Substitutions in a minibinder against a thioredoxin-like protein

The target is a thioredoxin-like fold domain-containing protein from Pseudomonadota.

Target sequence: MYHMPGQTLAKTVAAAALSTTVLWCGMAQAAELVMFEQAGCVYCQRWERDVGALYEKTDEAKALPLRRVDIQQQKMSGIALASPVRFTPTFIVVDNGREIGRITGYSNDNAFWGLLDALAAKLQTAARELNRI

Starting minibinder: GLSSSTLIRMYMRKALREYEELKKNLKPGEAVARAKRIIEEFKEELLREGVSESRARAFAEVMKEEVEEDGRRQ

All structures and binding outcomes here are computational predictions, and none has been measured.

The first candidate, S4D/R9Q/E61R, is expected to hurt binding badly compared with the starting design. The binder's Arg9, on helix 1, forms a salt bridge with target Asp50, which neutral glutamine cannot keep. The other substitutions put an acid near target Asp109 and a positive charge beside target Lys57. Any of these could explain why the candidate has no reliable bound structure. The starting design stays as the incumbent, the design to beat.

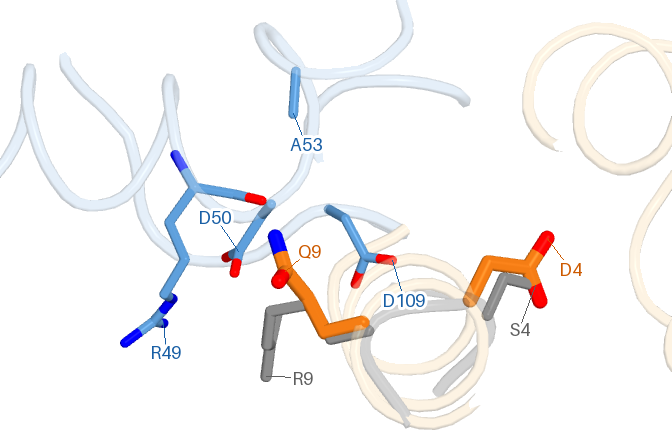
R9Q and S4D overlaid on the incumbent's pose near target Arg49, Asp50, Ala53 and Asp109, with old side chains gray, new ones orange and target residues blue. Throughout, dashed lines are the polar contacts of just the one model drawn; a bond that most other predictions lack is treated as absent in the text.

S54N/E61K is also expected to hurt a great deal. On helix 3, the binder's Ser54 hydrogen bonds to target Glu60 and to the backbone of target Asp59. Asparagine can make such bonds, but its longer reach may not fit. Lysine at binder position 61 could meanwhile repel target Lys57.

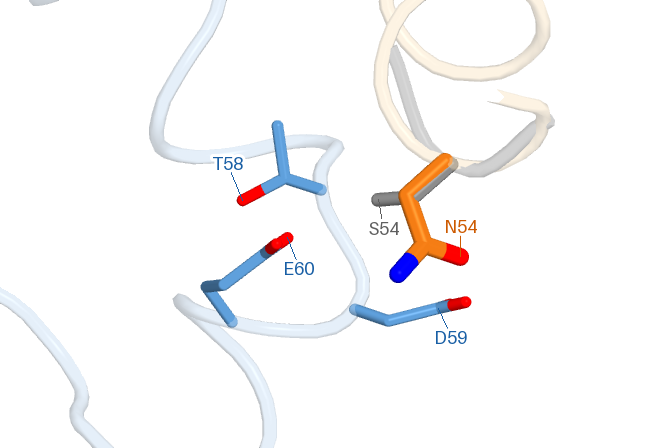
S54N overlaid on the incumbent's pose, beside target Thr58, Asp59 and Glu60.

With I8M/R9N/V62W, the expected harm is large. The binder's Ile8 and Val62 both rest against target Leu54, making a small hydrophobic cluster. Methionine and tryptophan preserve the oily character but change its shape, and tryptophan may be too big. Asparagine also gives up the charge that pairs with target Asp50.

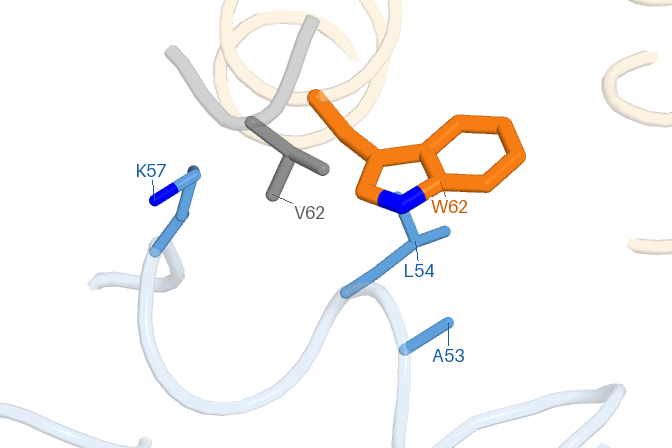
V62W with target Ala53, Leu54 and Lys57.

Next comes R9G/S54G/V62L, which is expected to hurt severely. The glycines remove the side chains that reach target Asp50, Asp59 and Glu60, and glycine tends to loosen helices. Leucine is a milder change next to target Leu54, though its own effect cannot be separated from theirs.

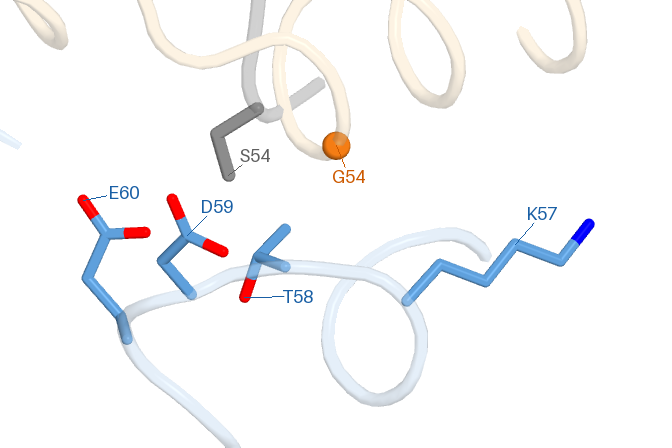
S54G with target Lys57, Thr58, Asp59 and Glu60.

The candidate S54G/E61L/E65K is predicted to hurt considerably. In the incumbent, Glu61 lies against target Lys57 and Glu65 forms a salt bridge with it. Replacing those acids with leucine and lysine plausibly turns attraction into repulsion, while the binder also loses the hydroxyl of Ser54.

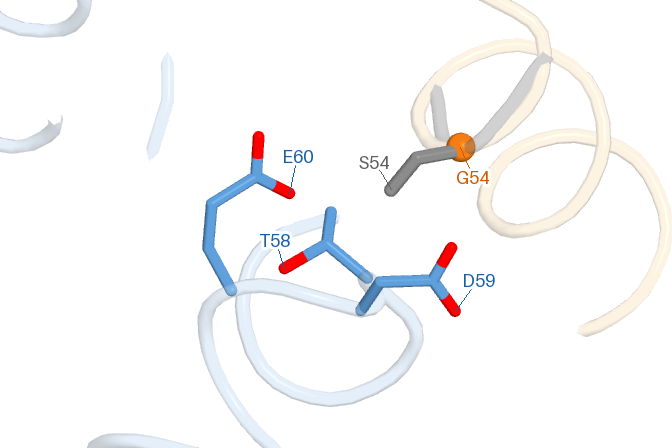
S54G superimposed on the incumbent's pose, near target Thr58, Asp59 and Glu60.

For R55M/V62I, the prediction is again substantial harm. The binder's Arg55 lies against target Leu54 and Trp113 while pairing its charge with target Glu60. Methionine could imitate the nonpolar contact, but it cannot supply the salt bridge. Isoleucine adds bulk beside target Leu54 and may share the blame.

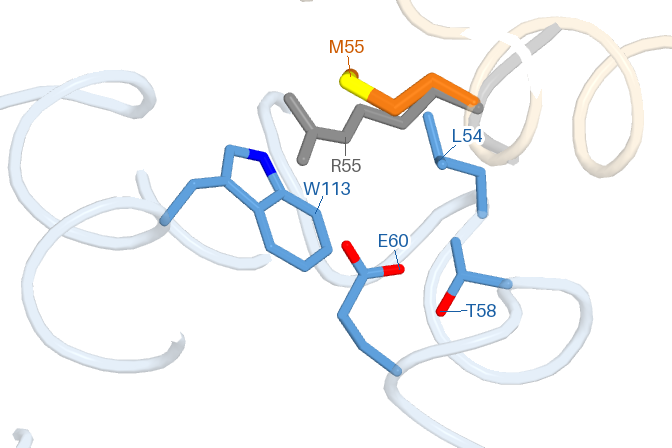
R55M placed on the incumbent's pose, among target Leu54, Thr58, Glu60 and Trp113.

S4H/R9E is expected to hurt, though less drastically than the preceding candidates. The binder's Arg9 sits close to both Arg49 and Asp50 of the target, so reversing its charge could gain one partner while repelling the other. The result suggests a poor trade, unless the histidine near target Asp109 is responsible. The modelled complex is too uncertain to decide.

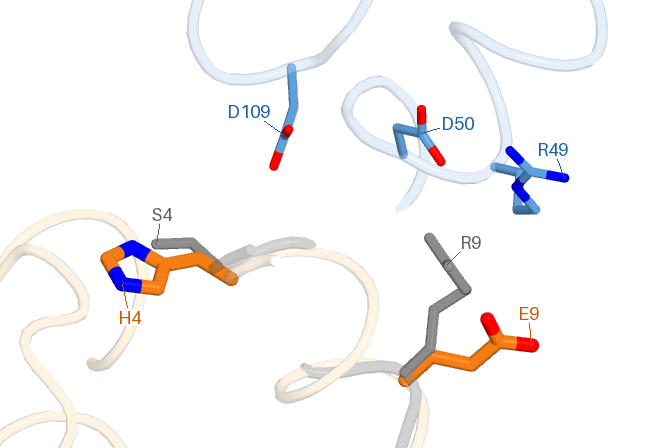
R9E and S4H with target Arg49, Asp50 and Asp109.

The pair S4E/Y11K is expected to help greatly, and this candidate becomes the incumbent. The binder's Ser4 only grazes target Asp109, and Glu4 now puts a like charge near it. Neither tyrosine nor lysine at binder position 11 holds a lasting contact with the target. Elsewhere, the binder's Arg55 picks up contact with target Thr58, but the contacts do not readily explain so large a gain. Both substitutions carry forward.

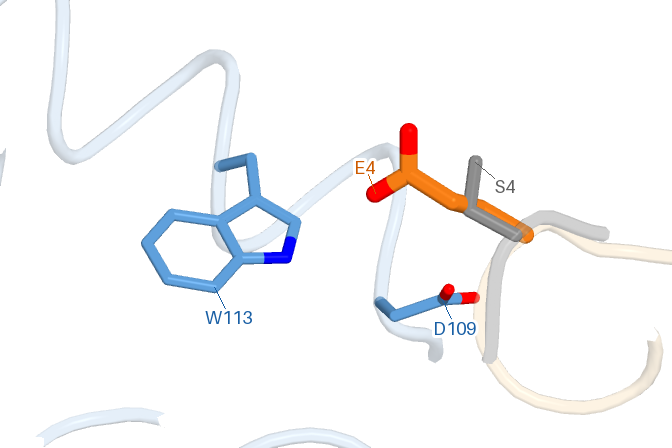
S4E with target Asp109 and Trp113.

Adding S5A/M12K is expected to leave binding about level. Alanine at binder position 5 loses the serine's side-chain hydrogen bond to target Asp109, yet keeps the backbone hydrogen bond and still nestles against target Asp50 and Asp109. The hydroxyl therefore looks dispensable. The binder also loses Met12's faint touch on target Leu54 and Arg55's contact with target Thr58. The incumbent stays.

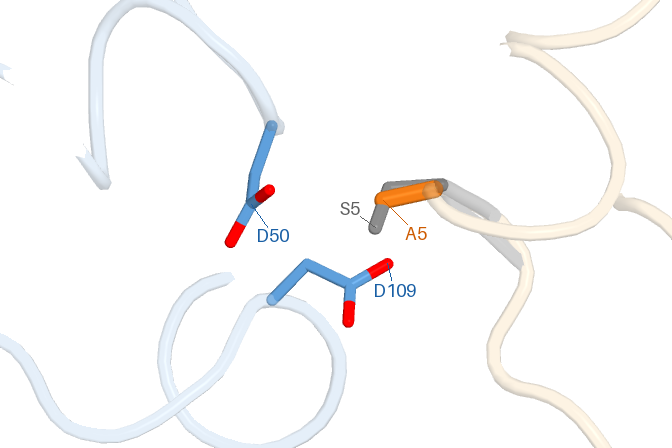
S5A with target Asp50 and Asp109.

T6S/E30D/E66Y is expected to hurt sharply. None of these binder positions touches the target consistently in the incumbent, so the contacts offer no explanation. An effect on the binder's own fold is possible, since aspartate, for instance, favors a helix less than glutamate does.

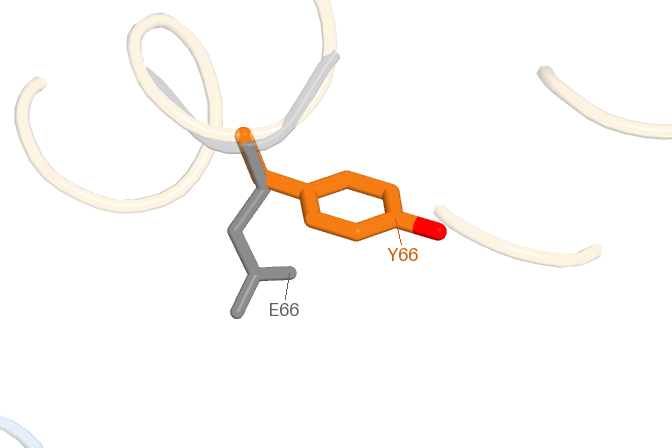
E66Y overlaid on the incumbent's pose, with no target residue close enough to draw.

With R9K/F59Y, predicted binding suffers heavily. Lysine keeps the positive charge at binder position 9, but may lack the reach and hydrogen-bonding geometry that arginine offers target Asp50. The binder's Phe59 only brushes target Leu54, and an added hydroxyl could disturb packing within the binder. Even conservative substitutions can be costly in combination.

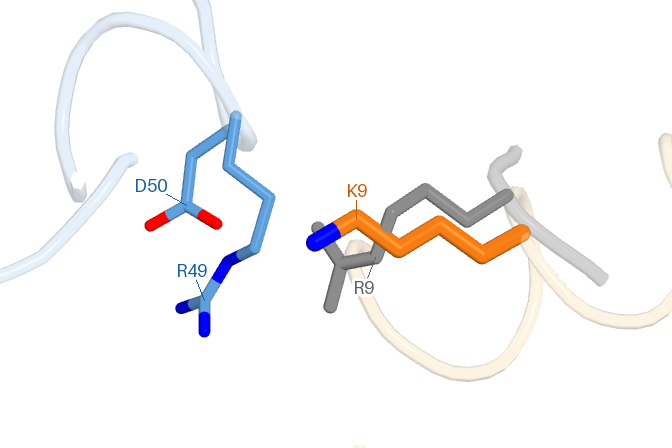
R9K superimposed on the incumbent's pose, beside target Arg49 and Asp50.

The candidate S54A/E65N is expected to hurt badly. Alanine is close to serine in size but has no hydroxyl to offer target Asp59 and Glu60. Asparagine is shorter than glutamate and uncharged, ruling out the salt bridge to target Lys57. Either loss could undermine the hold of helix 3.

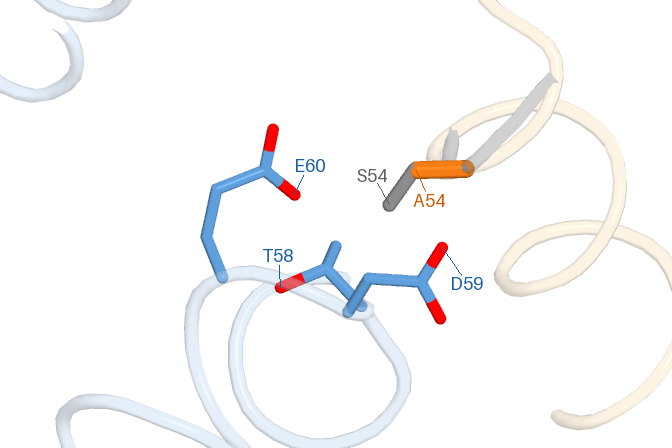
S54A placed on the incumbent's pose, near target Thr58, Asp59 and Glu60.

R55S/E65D brings a large expected loss. Serine is too short to reproduce the binder's Arg55 contacts with target Leu54, Thr58 and Trp113, and has no charge for target Glu60. Aspartate preserves the charge at binder position 65, although it may fall short of target Lys57.

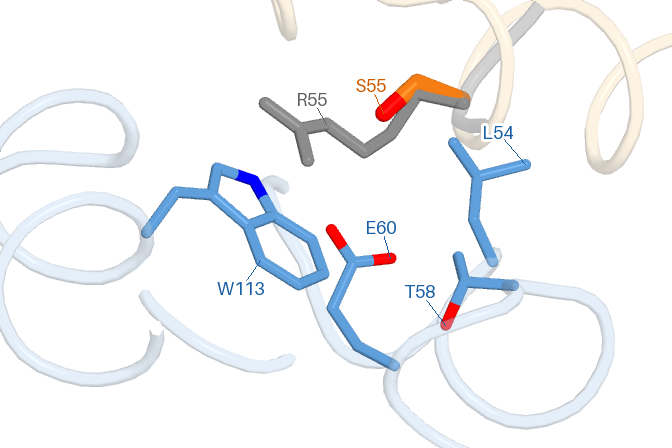
R55S overlaid on the incumbent's pose, among target Leu54, Thr58, Glu60 and Trp113.

Together, R9Y/R55L/R57M are expected to hurt severely. These binder arginines form salt bridges with target Asp50, Glu60 and Asp59, respectively. Their replacements are sizeable but uncharged, and no dependable complex emerges. Nonpolar bulk appears to be a poor substitute for charge pairing on this acidic surface.

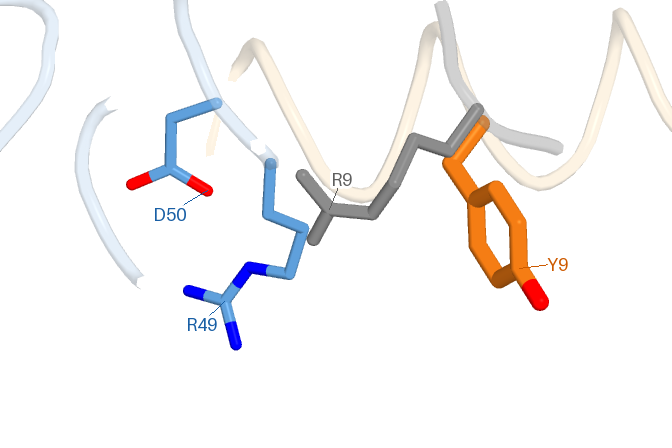
R9Y superimposed on the incumbent's pose, beside target Arg49 and Asp50.

E4D/I8K/E61Y is predicted to do major harm. Lysine brings a charge to the spot where the binder's Ile8 meets target Leu54, a likely mismatch. Tyrosine removes an acid from beside target Lys57, and aspartate shortens the side chain near target Asp109. Their separate costs are unknown.

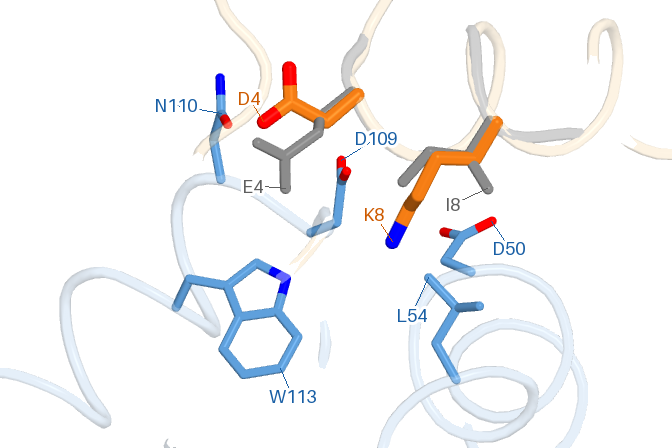
I8K and E4D placed on the incumbent's pose, with target Asp50, Leu54, Asp109, Asn110 and Trp113.

The pair S5K/S54H is expected to hurt greatly. Lysine might seem suited to the neighborhood of target Asp50 and Asp109, but the binder's Ser5 sits close enough for a backbone hydrogen bond, which may leave little room. Histidine could likewise crowd target Asp59 and Glu60.

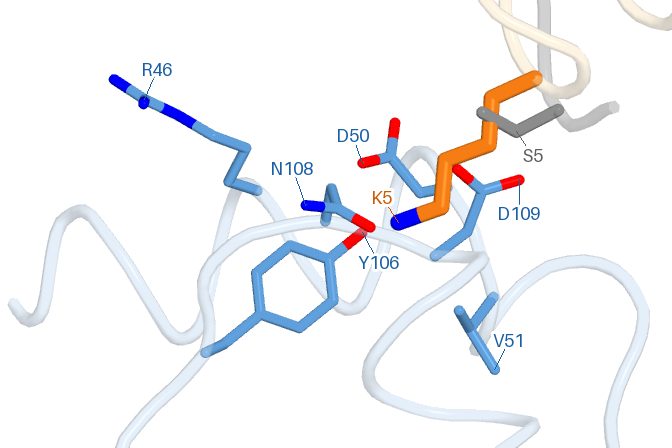
S5K overlaid on the incumbent's pose, with target Arg46, Asp50, Val51, Tyr106, Asn108 and Asp109.

For S5E/I8W/E65M, the expected damage is large. Glutamate adds both size and negative charge beside target Asp50 and Asp109. Tryptophan may overfill the space next to target Leu54, and methionine cannot keep the salt bridge to target Lys57.

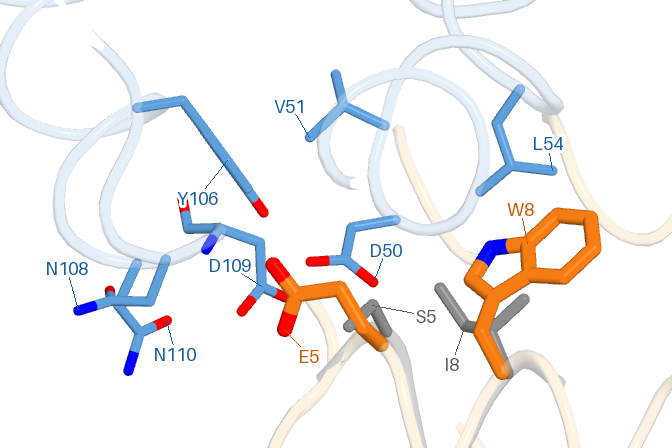
S5E and I8W superimposed on the incumbent's pose, with target residues including Asp50, Leu54 and Asp109.

S5A/K14E/F42K is expected to help a great deal, and all three substitutions pass into the new incumbent. The binder's Ala5 again sits against target Asp50 and Asp109 with its backbone hydrogen bond intact, while binder Arg55 loses contact with target Thr58. Binder positions 14 and 42 make no persistent target contact before or after, so the contacts leave the gain unexplained. Because S5A brings no gain alongside M12K, the other substitutions may matter here, perhaps through the binder's fold, but none is tested alone.

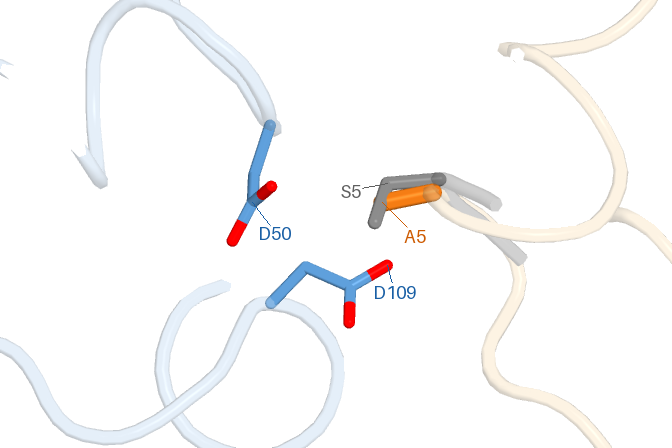
S5A beside target Asp50 and Asp109.

The candidate A5P/R55S is expected to hurt badly, and the incumbent stands. Proline has no backbone amide hydrogen, so it could break the hydrogen bond to target Asp109. Serine gives up the binder's Arg55 salt bridge with target Glu60 and probably its contact with target Trp113.

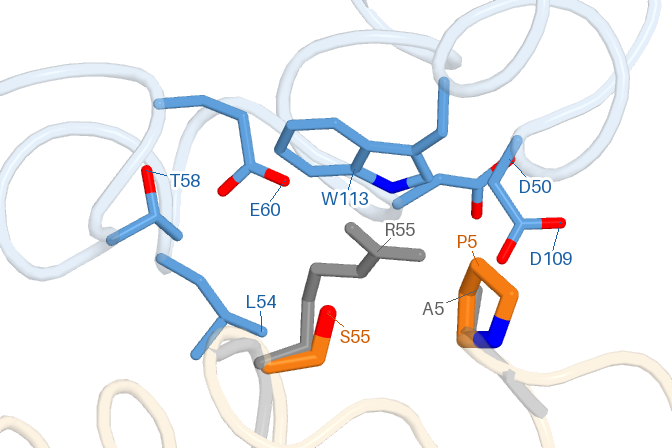
A5P and R55S overlaid on the incumbent's pose, with target Asp50, Leu54, Thr58, Glu60, Asp109 and Trp113.

The best design overall carries S4E/S5A/Y11K/K14E/F42K. Its interface is modelled with confidence, and it is predicted to bind far better than the starting design.

Final sequence: GLSEATLIRMKMREALREYEELKKNLKPGEAVARAKRIIEEKKEELLREGVSESRARAFAEVMKEEVEEDGRRQ

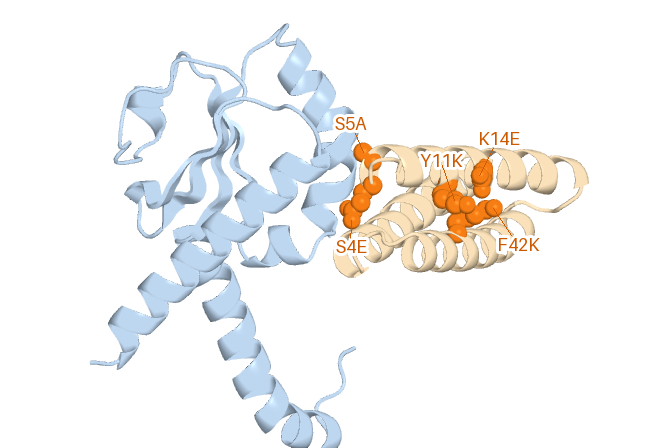
The whole final complex, with the target pale blue, the binder pale orange and side chains that differ from the start as orange spheres.

Against this target, the predictions favor matched charges around a small hydrophobic patch. That means binder arginines at 9, 55 and 57 for target Asp50, Glu60 and Asp59, with Arg55 also lying against target Trp113, and binder glutamates at 61 and 65 for target Lys57. Compact nonpolar side chains, the binder's Ile8 and Val62, cover target Leu54, while its Ala58 rests on target Lys57 and Thr58. Close approaches seem to need small residues: alanine or serine at binder position 5, whose backbone bonds to target Asp109, and serine at 54 for target Asp59 and Glu60.

The predictions disfavor candidates that remove or reverse those charges, enlarge the small residues, or bring bulk or charge beside target Leu54, although every such lesson comes from combined substitutions. Both predicted gains preserve the salt bridges and mostly alter positions at the edge of the interface or away from it. Such positions are worth exploring, with the caution that changes there can also be expected to hurt.